Substitutions in a nanobody against a HEPN domain protein

The starting design is a 121-residue nanobody directed at a HEPN domain-containing protein from the TACK group. Every structure and outcome here comes from computation, and none from an assay.

Target sequence, possibly one domain of the protein: MIDPYRRGWALRYLREAKAELEAARKMPYMAPSLILEAIRKARNAIYYSLGEPAFIENVVRENIEKPQAGNDPILKCLVEIEEMLQQLAQLEEVNEEKAMKQADSLIQLASEIVEAVIGEKVEE

Starting nanobody: QVQLVESGGGSVQAGGSLRLSCAASGVTGRILYMGWFRQAPGKQREFVAAIFGSSGTPYYADSVKGRFTITRDNAKNTMYLQMDSLKPEDTAVYYCNASIAGGGGGLEDYWGQGTQVTVSS

In silico complex, binder last:
């Protein structure tokens, strides 16, 4: 059961991620930063929906450092999101079209995860 | 009640291909993901692949990446696993798995009965 604090932050991060991605479409000179921040906020929305964010982050980091067979599919999903963030953060020049598609897909996935966990549809 | 029914298992020589199917019925909640796990004799059950959300975002275990492809038909609530370039180490019972949202929140996991895949040298 998700508590009101974590539920509130999960929903807020999701809305902010959507807004930042839309801003990236309108402001090309800021797009790389906005895209990366949108991805981070979508990840954070997932973290808050699943549990204490610091704990979830530690589990993900440990799995990146010491991968294990038999992993939970949600954990595998979170690990791959973190790897994508690390790759994007290291690029000197971001392919904006590709990064925009990655962010858009991640925000959609994050919405579906948050909705499933909280038992409510996330509306406009 | 939710039921997951696997099909498509069998025997094949190394380098061959198989396609597994998993049909979900009785689903009243939202499916967060459907996936495949496998268990070889004497080993722990391990993750193979999963497909998330309505957009169908796939994730794979490292040992099968590039050889296996997971897809889903949302209209039929049916998931497929295309297994190419099969190796003897892929021999296992393959289990369909789904994580489905309850009406009041939270996730419930469902499992199929399993289908045998045997890859001979």
């Amino acid at each position: 059961m998700i508590d009101p604090y974590r539920r509130g932050w999960a929903l807020r991060y999701l809305r902010e991620a959507k807004a930042e991605l839309e801003a990236a479409r309108k402001m090309p000179y800021m797009a790389p930063s906005l895209i990366l921040e949108a991805i981070r906020k979508a990840r954070n929305a997932i973290y808050y929906s699943l549990g204490e964010p610091a704990f979830i982050e530690n589990v993900v980091r440990e799995n990146i450092e010491k991968p294990q067979a038999g992993n939970d599919p949600i954990l595998k999903c979170l690990v791959e999101i973190e790897e994508m963030l690390q790759q994007l953060a290291q690029l000197e020049e971001v392919n904006e079209e590709k990064a925009m598609k990655q962010a858009d897909s991640l925000i959609q996935l994050a919405s579906e995860i948050v909705e499933a966990v909280i038992g409510e549809k996330v509306e406009e | 009640q939710v039921q997951l029914v696997e099909s498509g298992g069998g025997s094949v020589q190394a380098g061959g291909s198989l396609r597994l199917s998993c049909a979900a019925s009785g689903v009243t909640g939202r499916i967060l993901y459907m996936g495949w796990f496998r268990q070889a004799p004497g080993k722990q059950r391990e993750f193979v692949a999963a497909i998330f959300g309505s957009s169908g975002t796939p994730y794979y275990a490292d040992s099968v990446k590039g050889r296996f492809t997971i897809t889903r038909d949302n209209a039929k609530n049916t998931m497929y696993l295309q297994m190419d370039s099969l190796k003897p180490e892929d021999t296992a019972v393959y289990y369909c798995n789904a994580s489905i949202a309850g009406g009041g929140g939270g996730l419930e996991d469902y499992w199929g009965q399993g289908t045998q895949v045997t890859v001979s040298s």

Numbering runs sequentially along each chain, not by an antibody scheme, and all substitutions are in the binder. The nanobody sits on a mostly helical surface. Its Leu32 and Tyr33 in CDR1 and Ala50 and Phe52 in CDR2 cover a hydrophobic patch formed by target Pro73, Ile74, Cys77, Leu109 and Ile113, with framework Phe37 and Phe47 also against target Pro73. On one side, binder Arg30 forms a salt bridge with target Glu115, and binder Ser54 hydrogen-bonds to target Glu112. On the other, binder Tyr59 and nearby framework residues meet target Lys76 and Glu80. CDR3 reaches target Ala116 and Val117. Each round modifies the baseline, meaning the best design so far, and is compared with it.

Round 1. S55T in CDR2 leaves predicted binding about the same. Binder Ser55 only grazes target Gln108 and Glu112, and threonine grazes just Gln108. The added methyl group seems to find little to rest against, and the baseline stays.

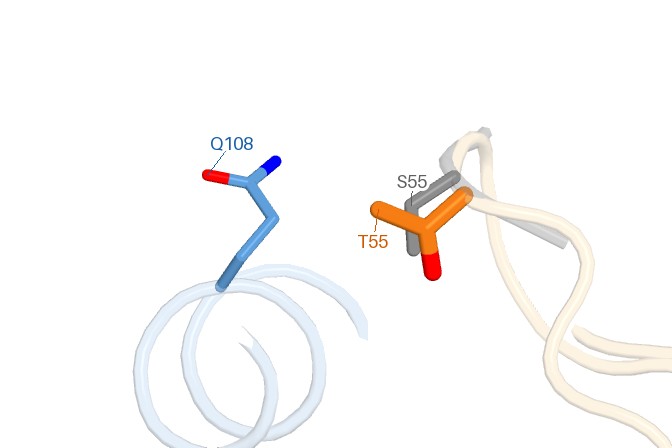
S55T beside target Gln108, with the old side chain in gray, the new one in orange and the target in blue. Only one of the repeated predictions is pictured each time, with dashes for its possible hydrogen bonds; some don't hold up in repeat predictions, and the text doesn't count them.

Round 2. L32K in CDR1 with S55A in CDR2 gives a large predicted loss. In the baseline, binder Leu32 lies against target Ile74 and Ile113, while Ser55 is peripheral. The variant cannot be placed reliably, so its contacts are unknown. Putting a charge against these isoleucines is a plausible cause, but neither substitution is tested alone. Both are dropped.

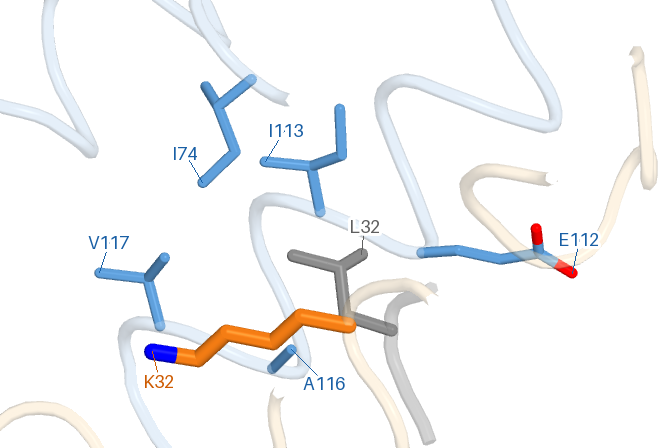
L32K overlaid on the earlier pose, among target Ile74, Glu112, Ile113, Ala116 and Val117.

Round 3. With G53S and T57I, both in CDR2, the design is predicted to bind more tightly. Binder Gly53 hardly reaches target Glu112, whereas Ser53 makes a backbone hydrogen bond to it. Binder Thr57 has no stable partner, but the larger, nonpolar Ile57 rests on target Ser105 and Leu109. Nearby, binder Leu32 and Phe52 gain contact with target Glu112, and Phe52 also with target Ile113. Binder Phe37 leaves target Pro73, and binder Ser54 loses its side-chain hydrogen bond to Glu112. Better loop anchoring and wider hydrophobic cover may both contribute. The pair enters the baseline.

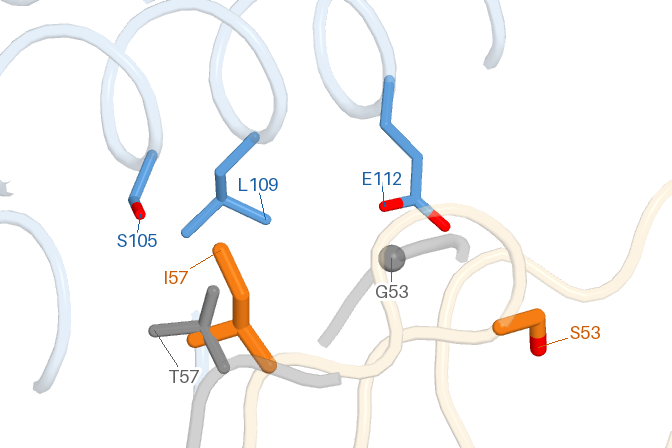
G53S and T57I with target Ser105, Leu109 and Glu112.

Round 4. S54K in CDR2 brings a predicted gain. Like the serine, binder Lys54 lies against target Glu112 and makes a backbone hydrogen bond to it, but it also reaches target Glu115 to form a salt bridge. A long, positive side chain suits this acidic stretch of helix, and the new charge pair is the likely source of the gain. Lys54 is carried forward.

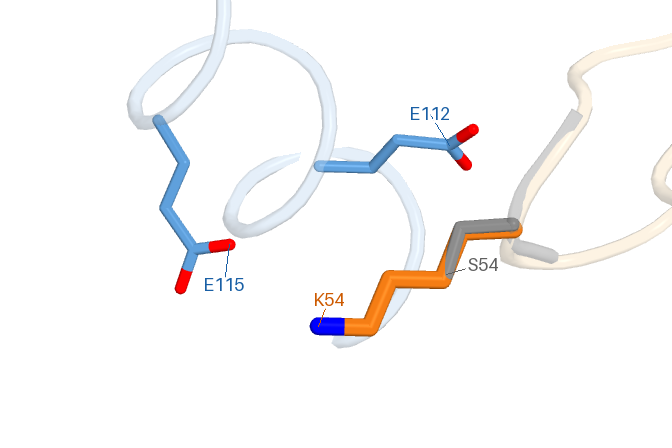
S54K with target Glu112 and Glu115.

Round 5. S55T, now in the altered CDR2, ranks level with the baseline. By this stage binder Ser55 contacts target Gln108 and hydrogen-bonds to target Glu112 through both backbone and side chain. Threonine preserves all of this and adds packing against target Leu109 and Glu112, with no evident benefit. The hydroxyl common to both residues may matter more than the methyl. Ser55 stays.

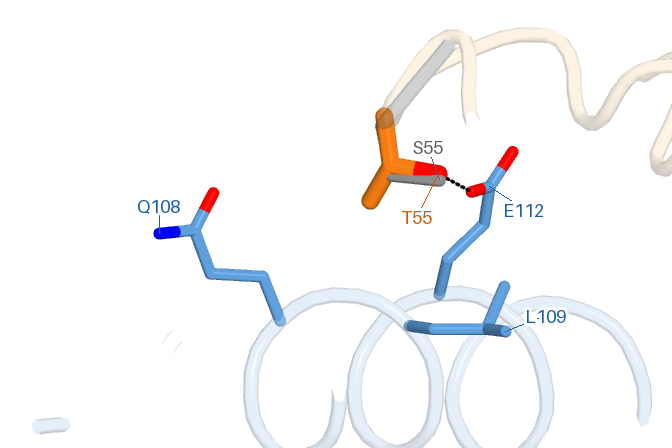
S55T with target Gln108, Leu109 and Glu112.

Round 6. Combining Y33G in CDR1 with L107V in CDR3 makes the design rank far lower. Binder Tyr33 covers target Pro73 and Ile74 in the baseline, and binder Leu107 leans on target Val117. No dependable arrangement of the complex emerges for the variant. Both substitutions remove nonpolar bulk from hydrophobic contacts, and glycine may also loosen CDR1, so either could be responsible. Neither is kept.

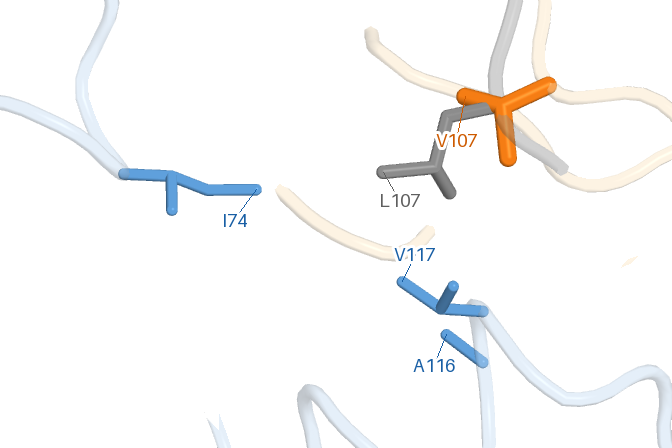
L107V overlaid on the earlier pose, with target Ile74, Ala116 and Val117.

Round 7. D109Q in CDR3 makes no appreciable difference to the ranking. Neither aspartate nor glutamine at this binder position holds a contact with the target, which probably explains why removing the negative charge matters so little. The baseline is unchanged.

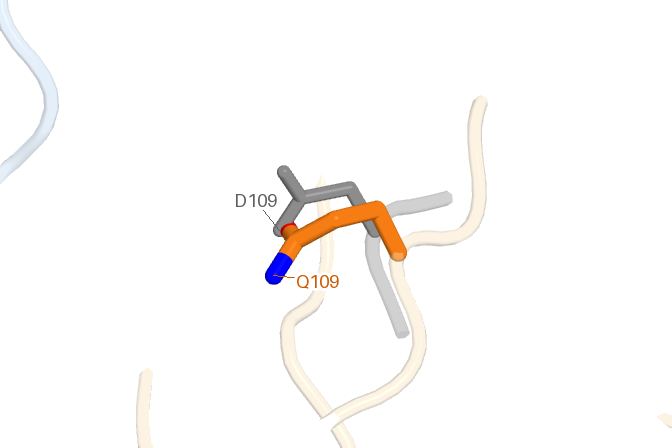
D109Q, with no target residue near enough to draw.

Round 8. The variant carrying F52N in CDR2 and A101M in CDR3 is predicted to bind much more weakly. Binder Phe52 is central in the baseline, touching target Pro73, Ile74, Leu109, Glu112 and Ile113, while binder Ala101 meets target Ala116. The variant's placement is too uncertain to read contacts from. A small, polar asparagine would cover the hydrophobic patch poorly, and methionine might crowd a site that fits alanine. The effects cannot be separated, and both substitutions are discarded.

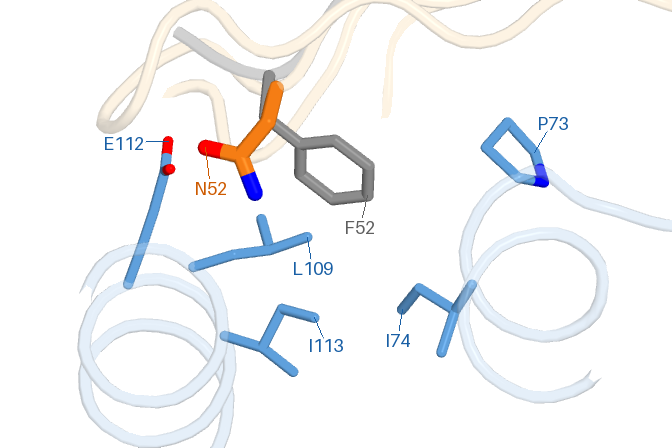
F52N overlaid on the earlier pose, with target Pro73, Ile74, Leu109, Glu112 and Ile113.

Round 9. Y59H in CDR2 and G105V in CDR3 together produce a large predicted loss. Binder Tyr59 spans target Lys76, Cys77, Glu80 and Leu109. His59 keeps the packing with Cys77 and hydrogen-bonds to Glu80, but gives up the rest. Binder Gly105 brushes target Val117, Ile118 and Gly119, whereas Val105 has no lasting contact. The smaller, more polar ring may cover too little surface, or valine may restrict a flexible loop. The baseline stands.

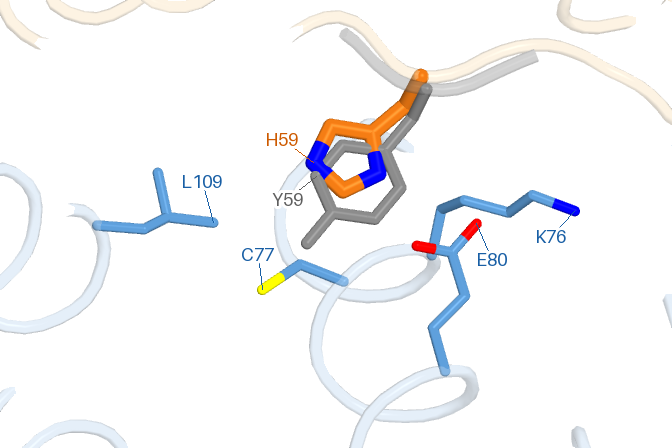
Y59H with target Lys76, Cys77, Glu80 and Leu109.

Round 10. G105S in CDR3 is neutral in the prediction. The glycine's faint contact with target Val117 through Gly119 gives way to an equally faint one with target Met1. This binder position appears to contribute little directly and to tolerate a small polar side chain. Glycine is retained.

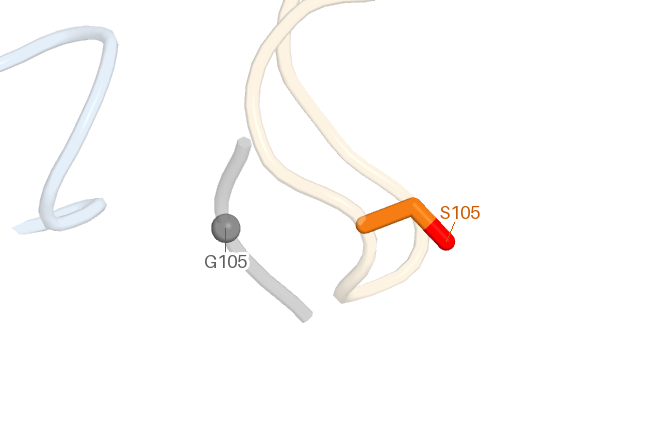
G105S with the old binder overlaid on the new pose and no target residue near enough to draw.

Round 11. L32Y in CDR1 plus K54R in CDR2 ranks far below the baseline. Binder Leu32 fits against target Glu112, Ile113 and Ala116, and binder Lys54 engages target Glu112 and Glu115. The variant has no trustworthy docked position. Arginine preserves the positive charge, which makes crowding by the bulky tyrosine a tempting explanation, but arginine also differs in shape and cannot be cleared. Both are set aside.

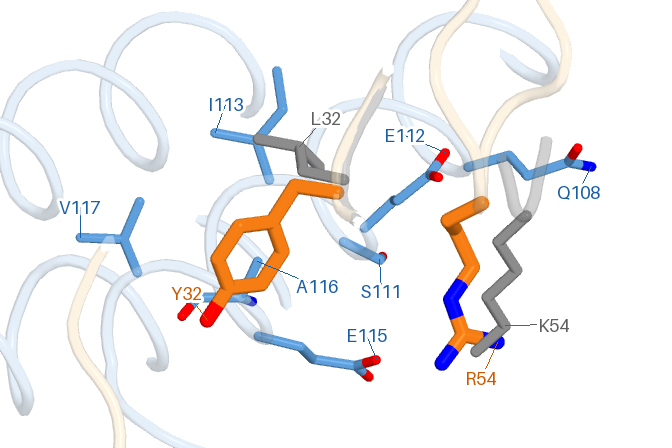
L32Y and K54R overlaid on the earlier pose, near target residues including Glu112, Ile113, Glu115 and Ala116.

Round 12. After Y59F in CDR2 and G106K in CDR3, predicted binding is essentially unchanged. Binder Phe59 covers target Lys76, Cys77, Glu80 and Leu109 just as tyrosine does, suggesting that the ring matters more than its hydroxyl. Binder Lys106 loses the glycine's backbone-to-backbone hydrogen bond with target Val117 and finds no steady replacement. That bond looks dispensable, unless the substitutions offset each other. Neither is adopted.

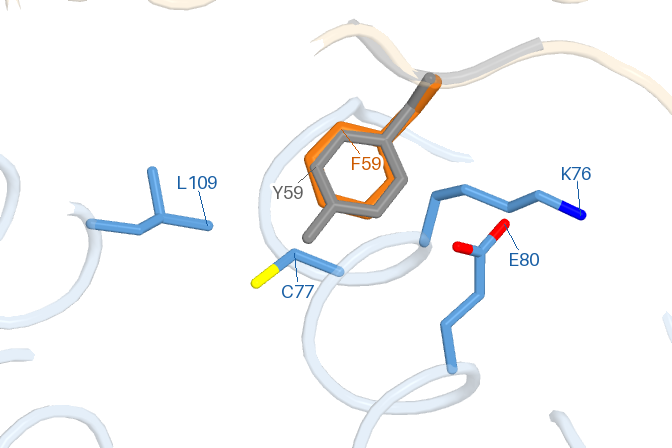
Y59F with target Lys76, Cys77, Glu80 and Leu109.

Round 13. Y33F in CDR1 with S53T in CDR2 is predicted to bind more weakly. Binder Phe33 still lies on target Pro73 and Ile74, and binder Thr53 retains the backbone hydrogen bond to target Glu112. The contacts do not explain the loss or show which substitution causes it. The baseline keeps Tyr33 and Ser53.

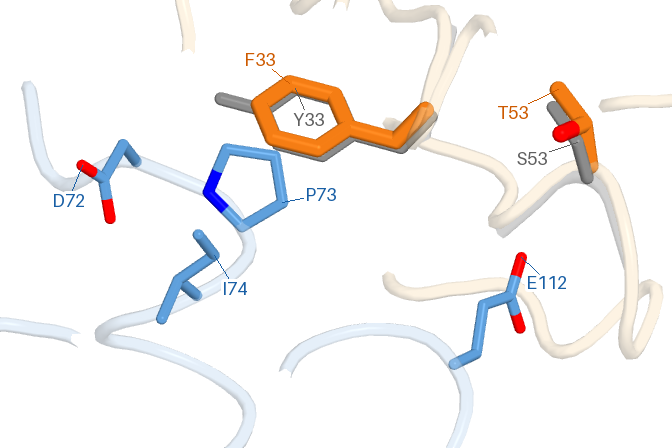
Y33F and S53T with target Asp72, Pro73, Ile74 and Glu112.

Round 14. K54G in CDR2 and G104Y in CDR3 yield a predicted loss. Binder Gly54 keeps the backbone hydrogen bond to target Glu112 but loses the lysine's packing there and its salt bridge to target Glu115. Binder position 104 only skims target Met1, whether glycine or tyrosine. A cost from removing the salt bridge would agree with round 4, although an effect of the tyrosine is not excluded. The pair is dropped.

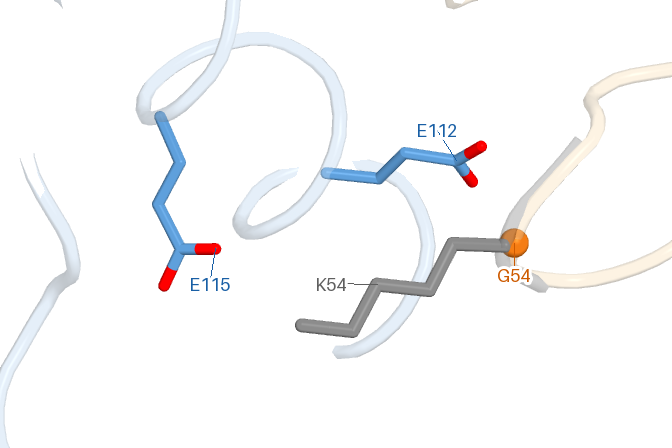
K54G with target Glu112 and Glu115.

Round 15. S55T and P58T, both in CDR2, rank higher than the baseline. Binder Thr55 retains the serine's contact with target Gln108 and its hydrogen bonds to target Glu112, and adds packing against Glu112. Binder position 58 has no persistent target contact before or after. Elsewhere, binder Tyr59 gains a hydrogen bond to target Glu80 and binder Leu107 reaches target Ala116, while binder Phe52 loses target Ile74. S55T alone is neutral on this same baseline in round 5, so the gain appears to need P58T, by itself or together with Thr55. Replacing a rigid proline may let the neighbouring backbone settle differently. Both are kept.

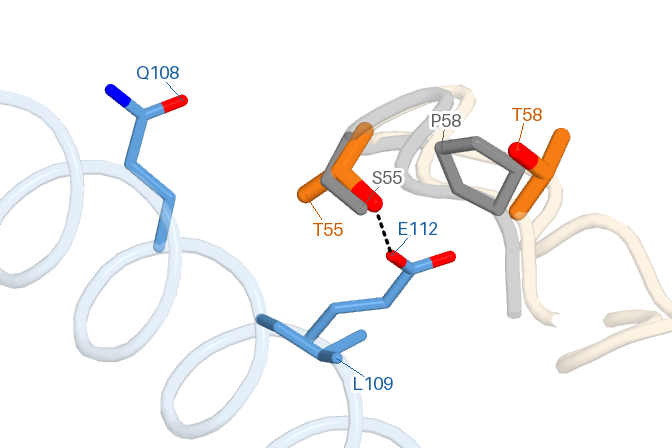
S55T and P58T with target Gln108, Leu109 and Glu112.

The round 15 design is the best overall and is predicted to bind far more tightly than the start, with a confidently modelled interface. It carries G53S, S54K, S55T, T57I and P58T, all in CDR2.

Final nanobody: QVQLVESGGGSVQAGGSLRLSCAASGVTGRILYMGWFRQAPGKQREFVAAIFSKTGITYYADSVKGRFTITRDNAKNTMYLQMDSLKPEDTAVYYCNASIAGGGGGLEDYWGQGTQVTVSS

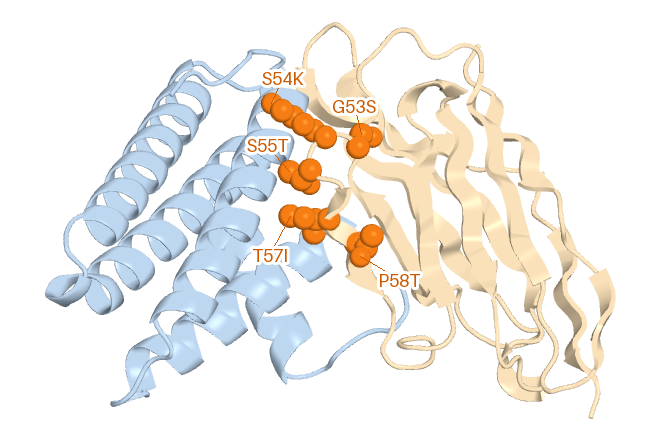
The final complex, with the target in pale blue, the binder in pale orange and the side chains that differ from the start as orange spheres.

Against this target, the predictions favor a hydrophobic centre with a well-matched polar edge. The centre uses binder Leu32, Tyr33 and Phe52 to cover target Pro73, Ile74, Leu109 and Ile113. Around it, the favored designs have an aliphatic Ile57 on target Ser105 and Leu109, Leu107 on target Val117, and tyrosine or phenylalanine at position 59 across target Lys76, Cys77 and Glu80. At the acidic edge, they hydrogen-bond the backbone of binder positions 53 to 55 to target Glu112, with serine at 53, serine or threonine at 55, and a lysine at 54 that joins binder Arg30 in pairing with target Glu115. Threonine is preferred to proline at binder position 58, at least alongside Thr55.

The predictions argue against charge or extra bulk at binder position 32, removing the rings at 33 or 52, histidine at 59 and glycine at 54. Each of these warnings comes from a paired substitution, so the partner may share the cost, notably A101M, G105V or L107V in CDR3. Even the conservative pair Y33F and S53T ranks lower, so preserving contacts does not guarantee preserving predicted affinity. Mild changes at loosely engaged CDR3 positions, such as G105S and D109Q, are tolerated but bring no predicted gain.